Interviewer: The starting design is an 80-residue minibinder against a UPF0506 domain-containing protein from Strongyloides.

The target sequence is: MITLFLLASITIVNSKRYCGSQLKNFVAKTCGFAGEPTPCLKNNAENDLDELCCKNSCTINDVKRECCWTKSCLDRCYPGKKYNSGQVW

The binder starts as: NNLSEKEKDALGRFVLSVFEKVEKGELSLEEGVEAILKSEAAEGIDDVANYAAVYIDDPKTMKRFFEFIDKVEEEYKKLQ

How does it sit?

Designer: Every structure and outcome here is computed, with nothing measured. The binder presents helices 3 and 4. From helix 3, D46 meets target T70, D47 forms a salt bridge with K42, N50 hydrogen-bonds to the C67 backbone, and Y51 and V54 rest against R65 and N61 respectively. From helix 4, M62, K63, F66 and D70 cover target loop residues W69, S85, G86 and W89, while E73 hydrogen-bonds to target S72.

Interviewer: Call the best design so far the parent sequence. Its A52, in helix 3, has no lasting target contact. Assume A52G is introduced. Is binding predicted to drop?

Designer: No, it's predicted to rise, so A52G is kept. Glycine makes no contact either, but binder N50 gains a hydrogen bond to the target's K64 backbone. Removing the methyl may let the helix settle differently.

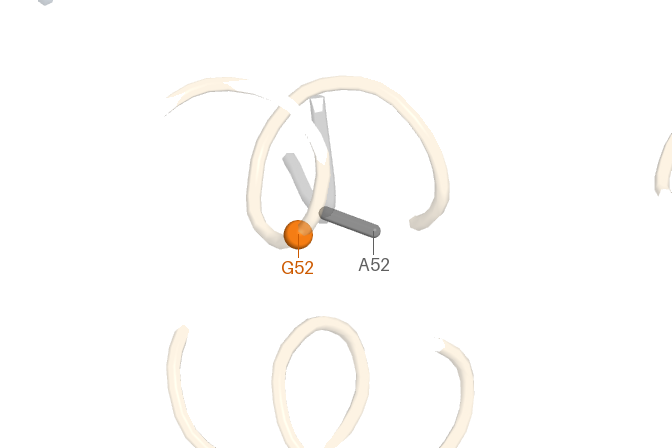
A52G is shown with the old side chain gray and the new residue orange; target residues, otherwise blue, are too distant to appear. Here and below, any dashes link polar atoms that lie close in one sampled model; the description keeps to bonds found in a majority of the models.

Interviewer: Binder D46 touches target T70, and F66 lies against target W69, S85 and W89. Is the mutant with D46E and F66Q predicted to bind more tightly or more loosely?

Designer: More tightly, and both carry forward. E46 reaches target C68 and C73 and forms a salt bridge with R76, plausibly through its extra length. Q66 contacts target W69 and hydrogen-bonds with S85 and G86. Binder A49 and N50 also engage W69, while K63 loses G86. Neither substitution can take the credit alone.

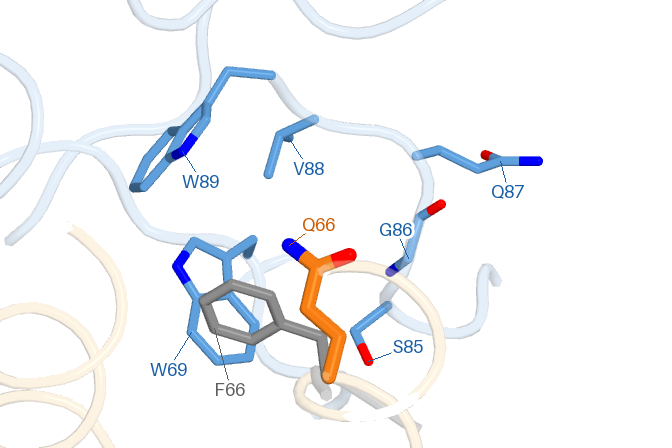
F66Q is shown beside target W69, S85, G86 and W89.

Interviewer: E34S changes a helix 2 residue with no stable target contact, and Q66F replaces the glutamine touching target W69, S85 and G86. Is the pair's predicted effect affinity-enhancing, affinity-reducing or affinity-neutral?

Designer: Strongly affinity-reducing in the prediction, so the parent sequence stands. The mutant has no reliable placement, leaving no contacts to explain the loss. The starting design accommodates F66, which casts suspicion on E34S or the combination.

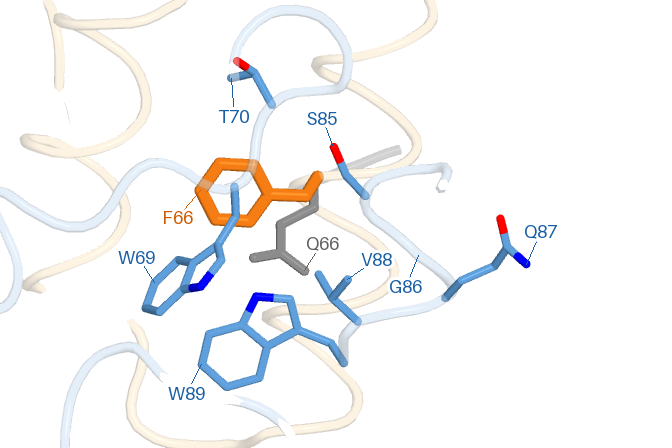
Q66F is shown with target W69, T70, S85 and W89.

Interviewer: Binder F65, in helix 4, leans on target W69. Suppose it becomes asparagine, F65N. Is binding predicted to drop?

Designer: Yes, sharply, and the mutant is discarded. Its position on the target becomes uncertain. A small polar amide probably cannot replace the phenyl ring's hydrophobic packing.

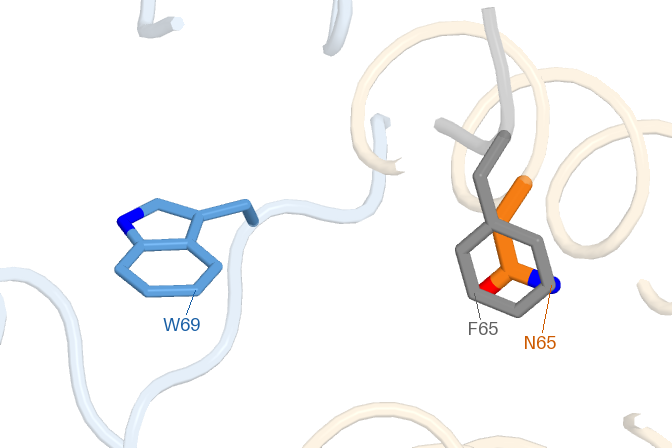
F65N is shown next to target W69.

Interviewer: G44, in binder helix 3, makes no regular contact with the target. Relative to the parent sequence, is G44V tighter or looser?

Designer: Tighter, as modelled, and it stays. Valine makes no steady contact itself, but binder N50 now touches target W89 and M62 touches W69. Binder D47 loses its salt bridge to K42, and N50 a hydrogen bond to the target's R65 backbone. The benefit looks indirect, perhaps from restraining a flexible backbone.

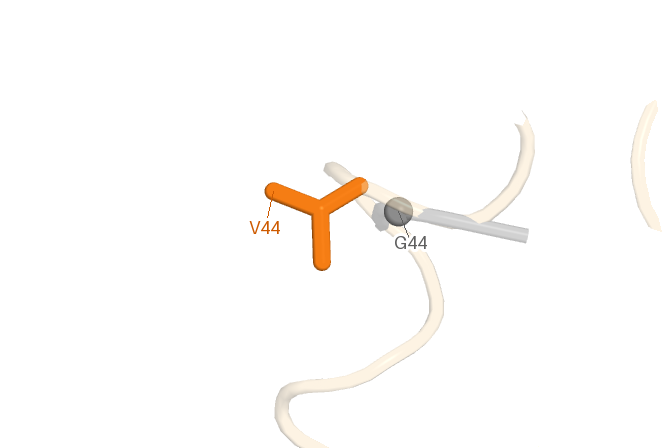
G44V is shown with no target residue near enough to draw.

Interviewer: Binder N50 hydrogen-bonds to target W69 and the backbones of K64 and C67, and touches R65 and W89. How would you categorise N50D?

Designer: As greatly reducing predicted affinity, so N50 remains. No dependable bound arrangement emerges. Aspartate has nearly the same shape, but it is charged and lacks the amide's hydrogen-bond donor, which the target's backbone carbonyls probably need.

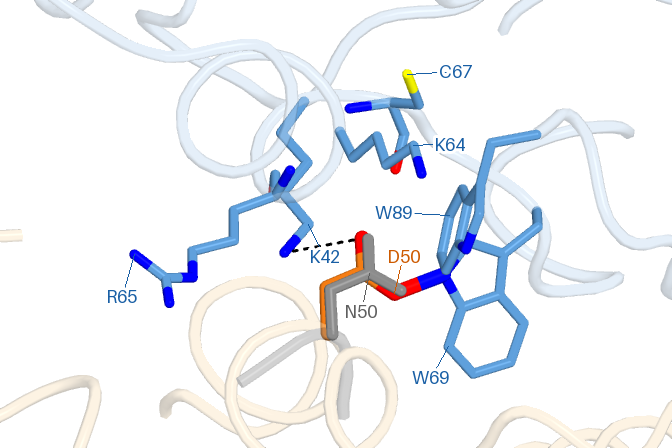
N50D is shown among target K64, R65, C67 and W69.

Interviewer: Return to binder F65 and its contact with target W69. With F65W, is binding expected to fall?

Designer: Yes, by a lot, so phenylalanine stays. Tryptophan still meets W69, but binder M62, Q66 and E73 lose their packing against target W69, G86 and T70 respectively. The larger ring may displace its neighbours. Taken with F65N, this suggests that both size and hydrophobicity matter.

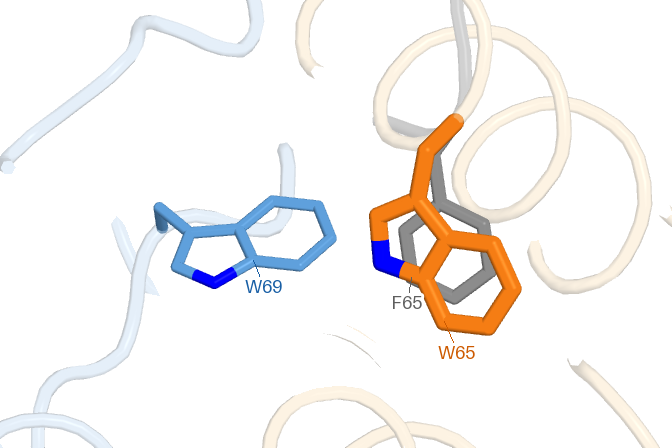
F65W is shown beside target W69.

Interviewer: Binder E43, in helix 3, has no consistent target partner, while Q66 touches target W69 and hydrogen-bonds to the G86 backbone. Is E43K with Q66F tighter or looser?

Designer: Neither; predicted affinity roughly matches the parent sequence, which is retained. K43 finds no partner. F66 covers target W69, S85 and W89, and binder K63 regains G86, but A49 and N50 give up some contacts with those tryptophans. The gains and losses may cancel.

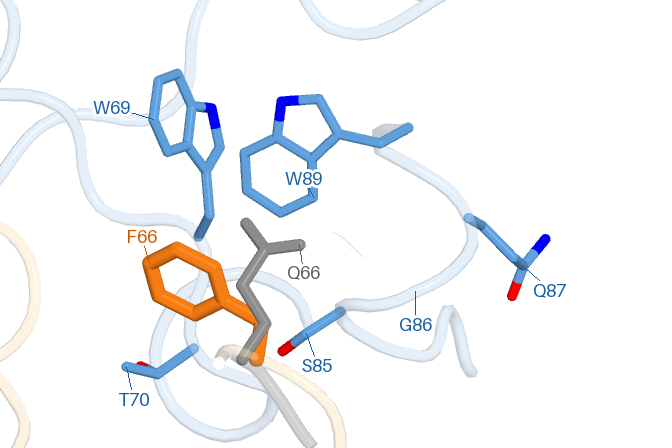
Q66F is shown against target W69, S85, G86 and W89.

Interviewer: Now combine E43K and Q66F with S17E and V18T, at two helix 1 positions off the interface. Which category does that fall into?

Designer: Affinity-enhancing, by prediction, and all four enter the parent sequence. F66 again covers target W69, S85 and W89, while the other three make no steady contact. The comparison with the previous mutant points to the helix 1 pair, although the contacts don't explain how it helps.

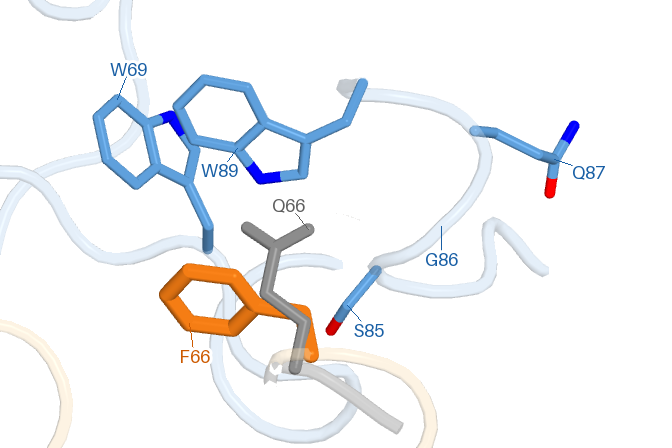
Q66F is shown near target W69, S85, Q87 and W89.

Interviewer: Binder D47 hydrogen-bonds through its backbone to target K42, and E67, in helix 4, grazes target G86. Assume D47S and E67Q together. Does predicted binding drop?

Designer: No, it stays about level, and neither is adopted. S47 keeps the bond to K42, presumably because a backbone interaction needs no particular side chain. Q67 has no lasting contact.

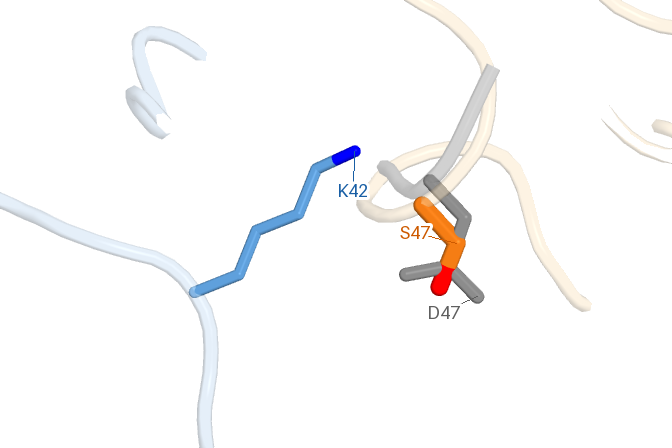
D47S is shown with target K42.

Interviewer: In helix 4, M62 rests on target W89, and K63 touches target G86 and bonds to its backbone. Is M62Q with K63H a tighter or a looser binder?

Designer: Looser in the prediction, so both are set aside. H63 preserves the G86 bond and adds contact with W89, but Q62 only skims that ring. Losing methionine's hydrophobic contact is one plausible cost, though histidine could contribute too.

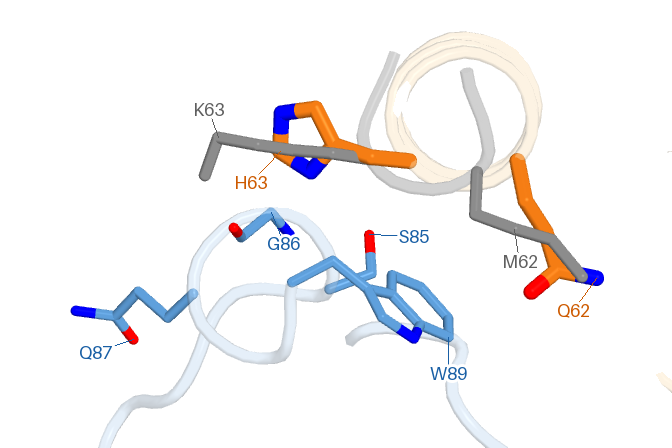
M62Q and K63H are shown alongside target S85, G86, Q87 and W89.

Interviewer: Categorise D47S alone, at the position whose backbone bonds to target K42.

Designer: Affinity-neutral, as computed, so the parent sequence keeps D47. The backbone bond survives again, suggesting that the carboxylate adds little in this setting.

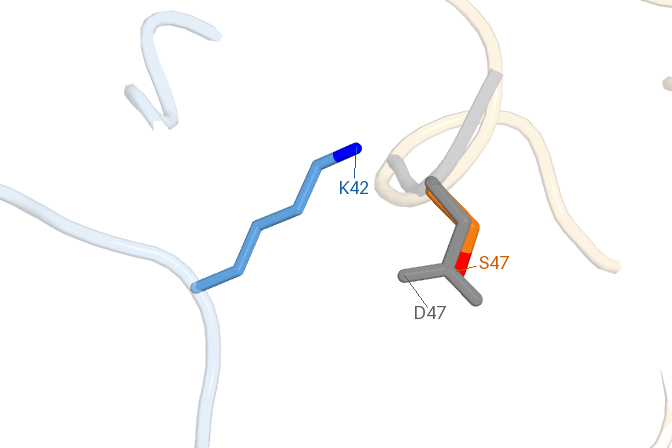
D47S is shown next to target K42.

Interviewer: Binder Y51, in helix 3, lies against target R65. If Y51A is introduced, is binding predicted to weaken?

Designer: Yes, greatly, and tyrosine is retained. A51 has no stable contact, although binder K63 picks up target W89. An aromatic ring offers a broad surface for arginine to lie along, which a methyl probably cannot supply.

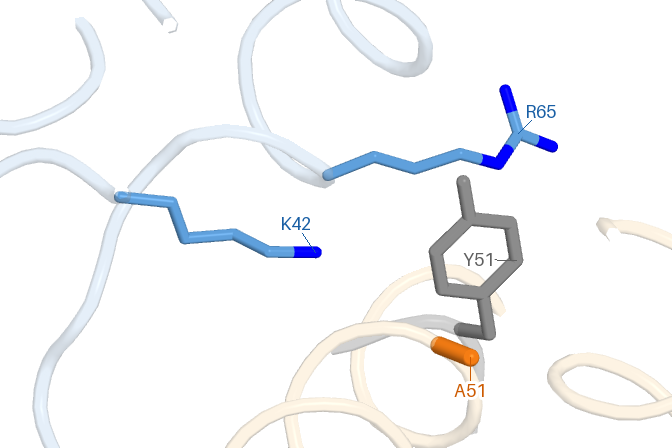
Y51A is shown with target K42 and R65.

Interviewer: A turn further along, binder V54 nestles against target N61, K64 and R65. Is V54S tighter or looser than the parent sequence?

Designer: Much looser by prediction, so valine stays. Serine only brushes N61, and binder N50 loses its bond to the target's K64 backbone. Valine's branched, nonpolar side chain likely fills space against this target helix and steadies that neighbouring bond.

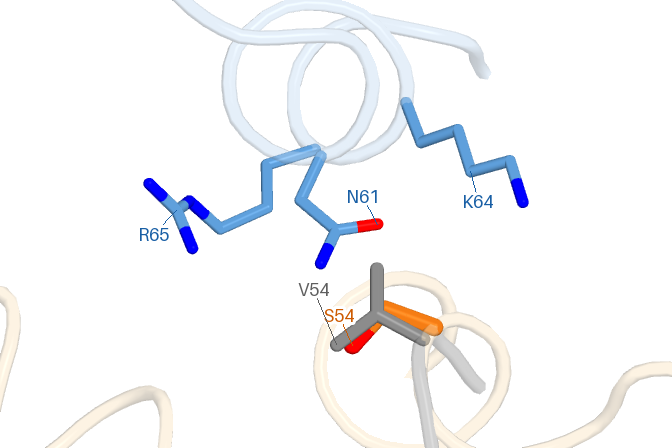
V54S is shown facing target N61, K64 and R65.

Interviewer: Binder E46 touches target C68 and C73, hydrogen-bonds to S72 and pairs with the charge of R76. Does E46Q enhance affinity, reduce it or leave it alone?

Designer: It reduces modelled affinity and isn't kept. Glutamine preserves the cysteine contacts and the S72 bond, and adds target T70, but the salt bridge disappears. Since the two side chains are similar in size, the negative charge appears to matter.

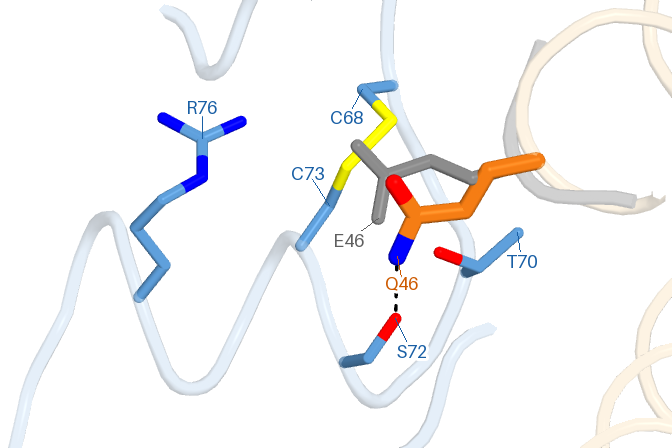
E46Q is shown among target C68, S72, C73 and R76.

Interviewer: Binder N50 bonds to the target's K64 and C67 backbones, Y51 meets R65, E67 skims G86, and D70 bonds to K71 and S85. Assume N50E, Y51A, E67K and D70S together. Is binding expected to drop?

Designer: Yes, steeply, and none carries forward. The complex is too uncertain for its contacts to be read. Y51A is already costly alone, and N50E removes the amide donor as N50D does, so both are suspects. The other two can't be judged separately.

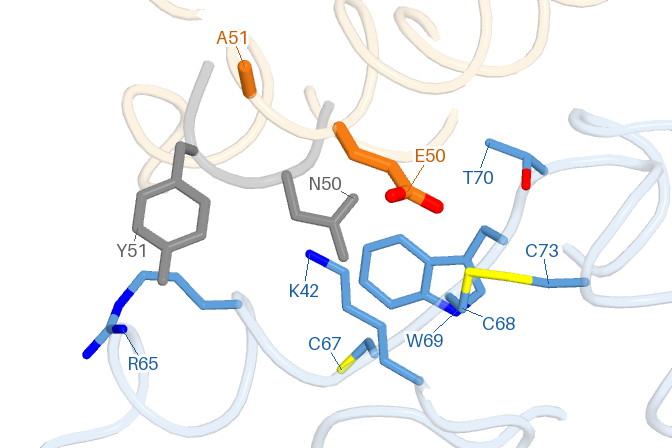
N50E and Y51A are shown near target K42, R65, C67 and W69.

Interviewer: Binder D70, in helix 4, hydrogen-bonds to the target's K71 backbone and to both backbone and side chain of S85. Is D70G tighter or looser?

Designer: It's predicted to be tighter, and joins the parent sequence. Glycine gives up those bonds and hardly reaches S85. Binder P59 and K63 gain contact with target W89, however, and F66 trades target S85 for T70. Removing the side chain may let helix 4 seat better, or spare the cost of stripping water from a carboxylate.

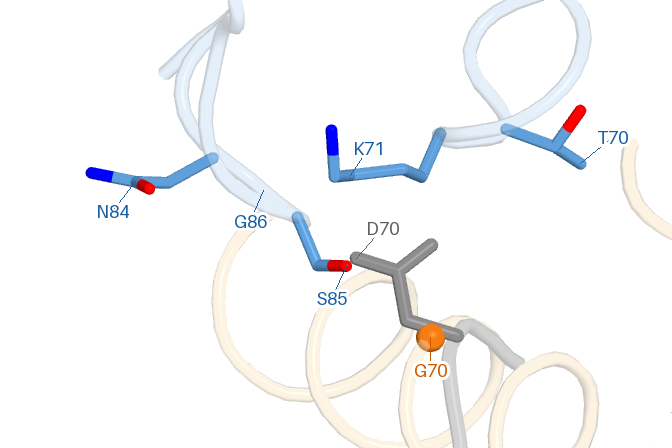
D70G is shown beside target T70, K71 and S85.

Interviewer: Binder V54 now contacts target N61 and K64, and M62 contacts target W89. How do you categorise V54Q with M62I?

Designer: As strongly affinity-reducing in the prediction, leaving the parent sequence unchanged. The mutant cannot be placed with confidence. A polar residue at position 54 may be the trouble, as with V54S, but M62I could share the blame.

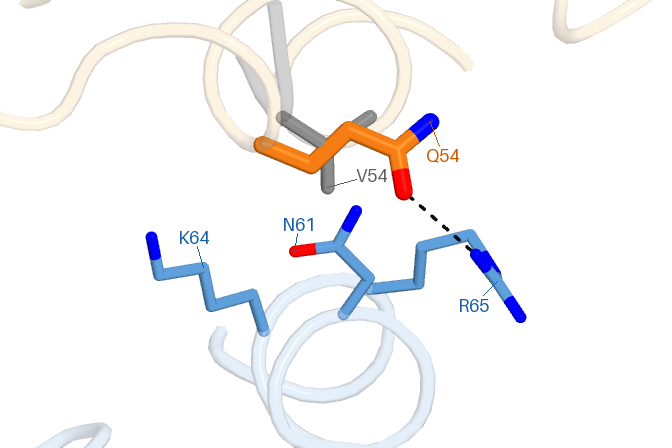
V54Q is shown with target N61, K64 and R65.

Interviewer: Binder K63 lies against target G86 and W89 and hydrogen-bonds to the G86 backbone. Suppose K63L is introduced. Does predicted binding fall?

Designer: Yes, so lysine stays. Leucine still touches G86 but loses the hydrogen bond and W89. Binder P59 loses W89 as well, although F66 gains contacts with target S85. Lysine seems to suit this loop by combining a long aliphatic stem with a hydrogen-bond donor.

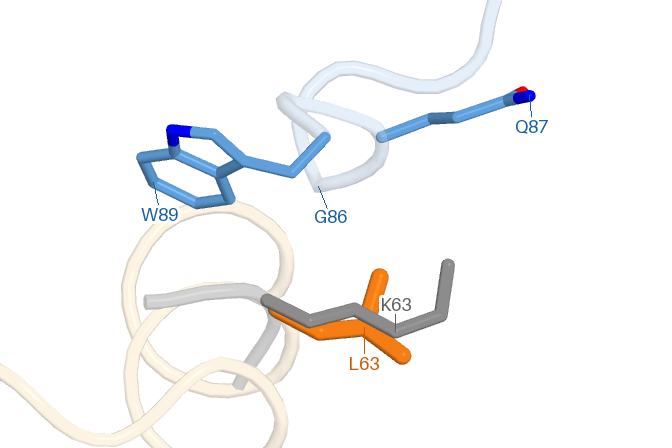
K63L is shown near target G86, Q87 and W89.

Interviewer: Which design comes out best overall?

Designer: The one carrying S17E, V18T, E43K, G44V, D46E, A52G and D70G, with position 66 back at phenylalanine. It is predicted to bind far better than the start, with a confidently modelled interface.

Its sequence is: NNLSEKEKDALGRFVLETFEKVEKGELSLEEGVEAILKSEAAKVIEDVANYGAVYIDDPKTMKRFFEFIGKVEEEYKKLQ

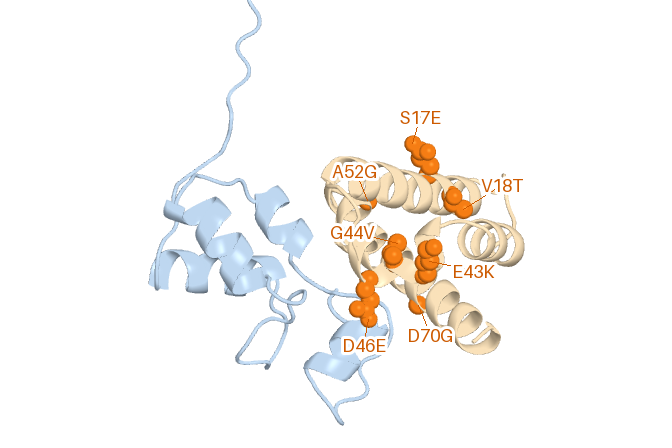
The final complex is shown with the target pale blue, the binder pale orange and side chains that differ from the start as orange spheres.

Interviewer: What does this target want from a binder?

Designer: On helix 3, the predictions favor a long acidic side chain at 46 to reach target R76, and asparagine at 50 to bond with the K64 and C67 backbones. They also favor an aromatic ring at 51 against target R65, and a compact hydrophobic residue at 54 against N61 and K64. Position 47 bonds through its backbone and accepts aspartate or serine.

On helix 4, they favor methionine at 62 and lysine at 63 around target W89 and G86, with glycine preferred over aspartate at 70. Binder F66 spans target W69, T70 and W89, although glutamine also serves in some backgrounds. Binder P59, I69 and E73 complete the interface, but their alternatives are untested. Away from direct contact, valine at 44 and glycine at 52 are favored.

The predictions argue against an acid at 50, removing the charge at 46 or the ring at 51, a polar residue at 54, and leucine at 63. They also favor leaving F65 alone: it has no steady target contact in the final complex, yet both asparagine and tryptophan there carry a large predicted cost.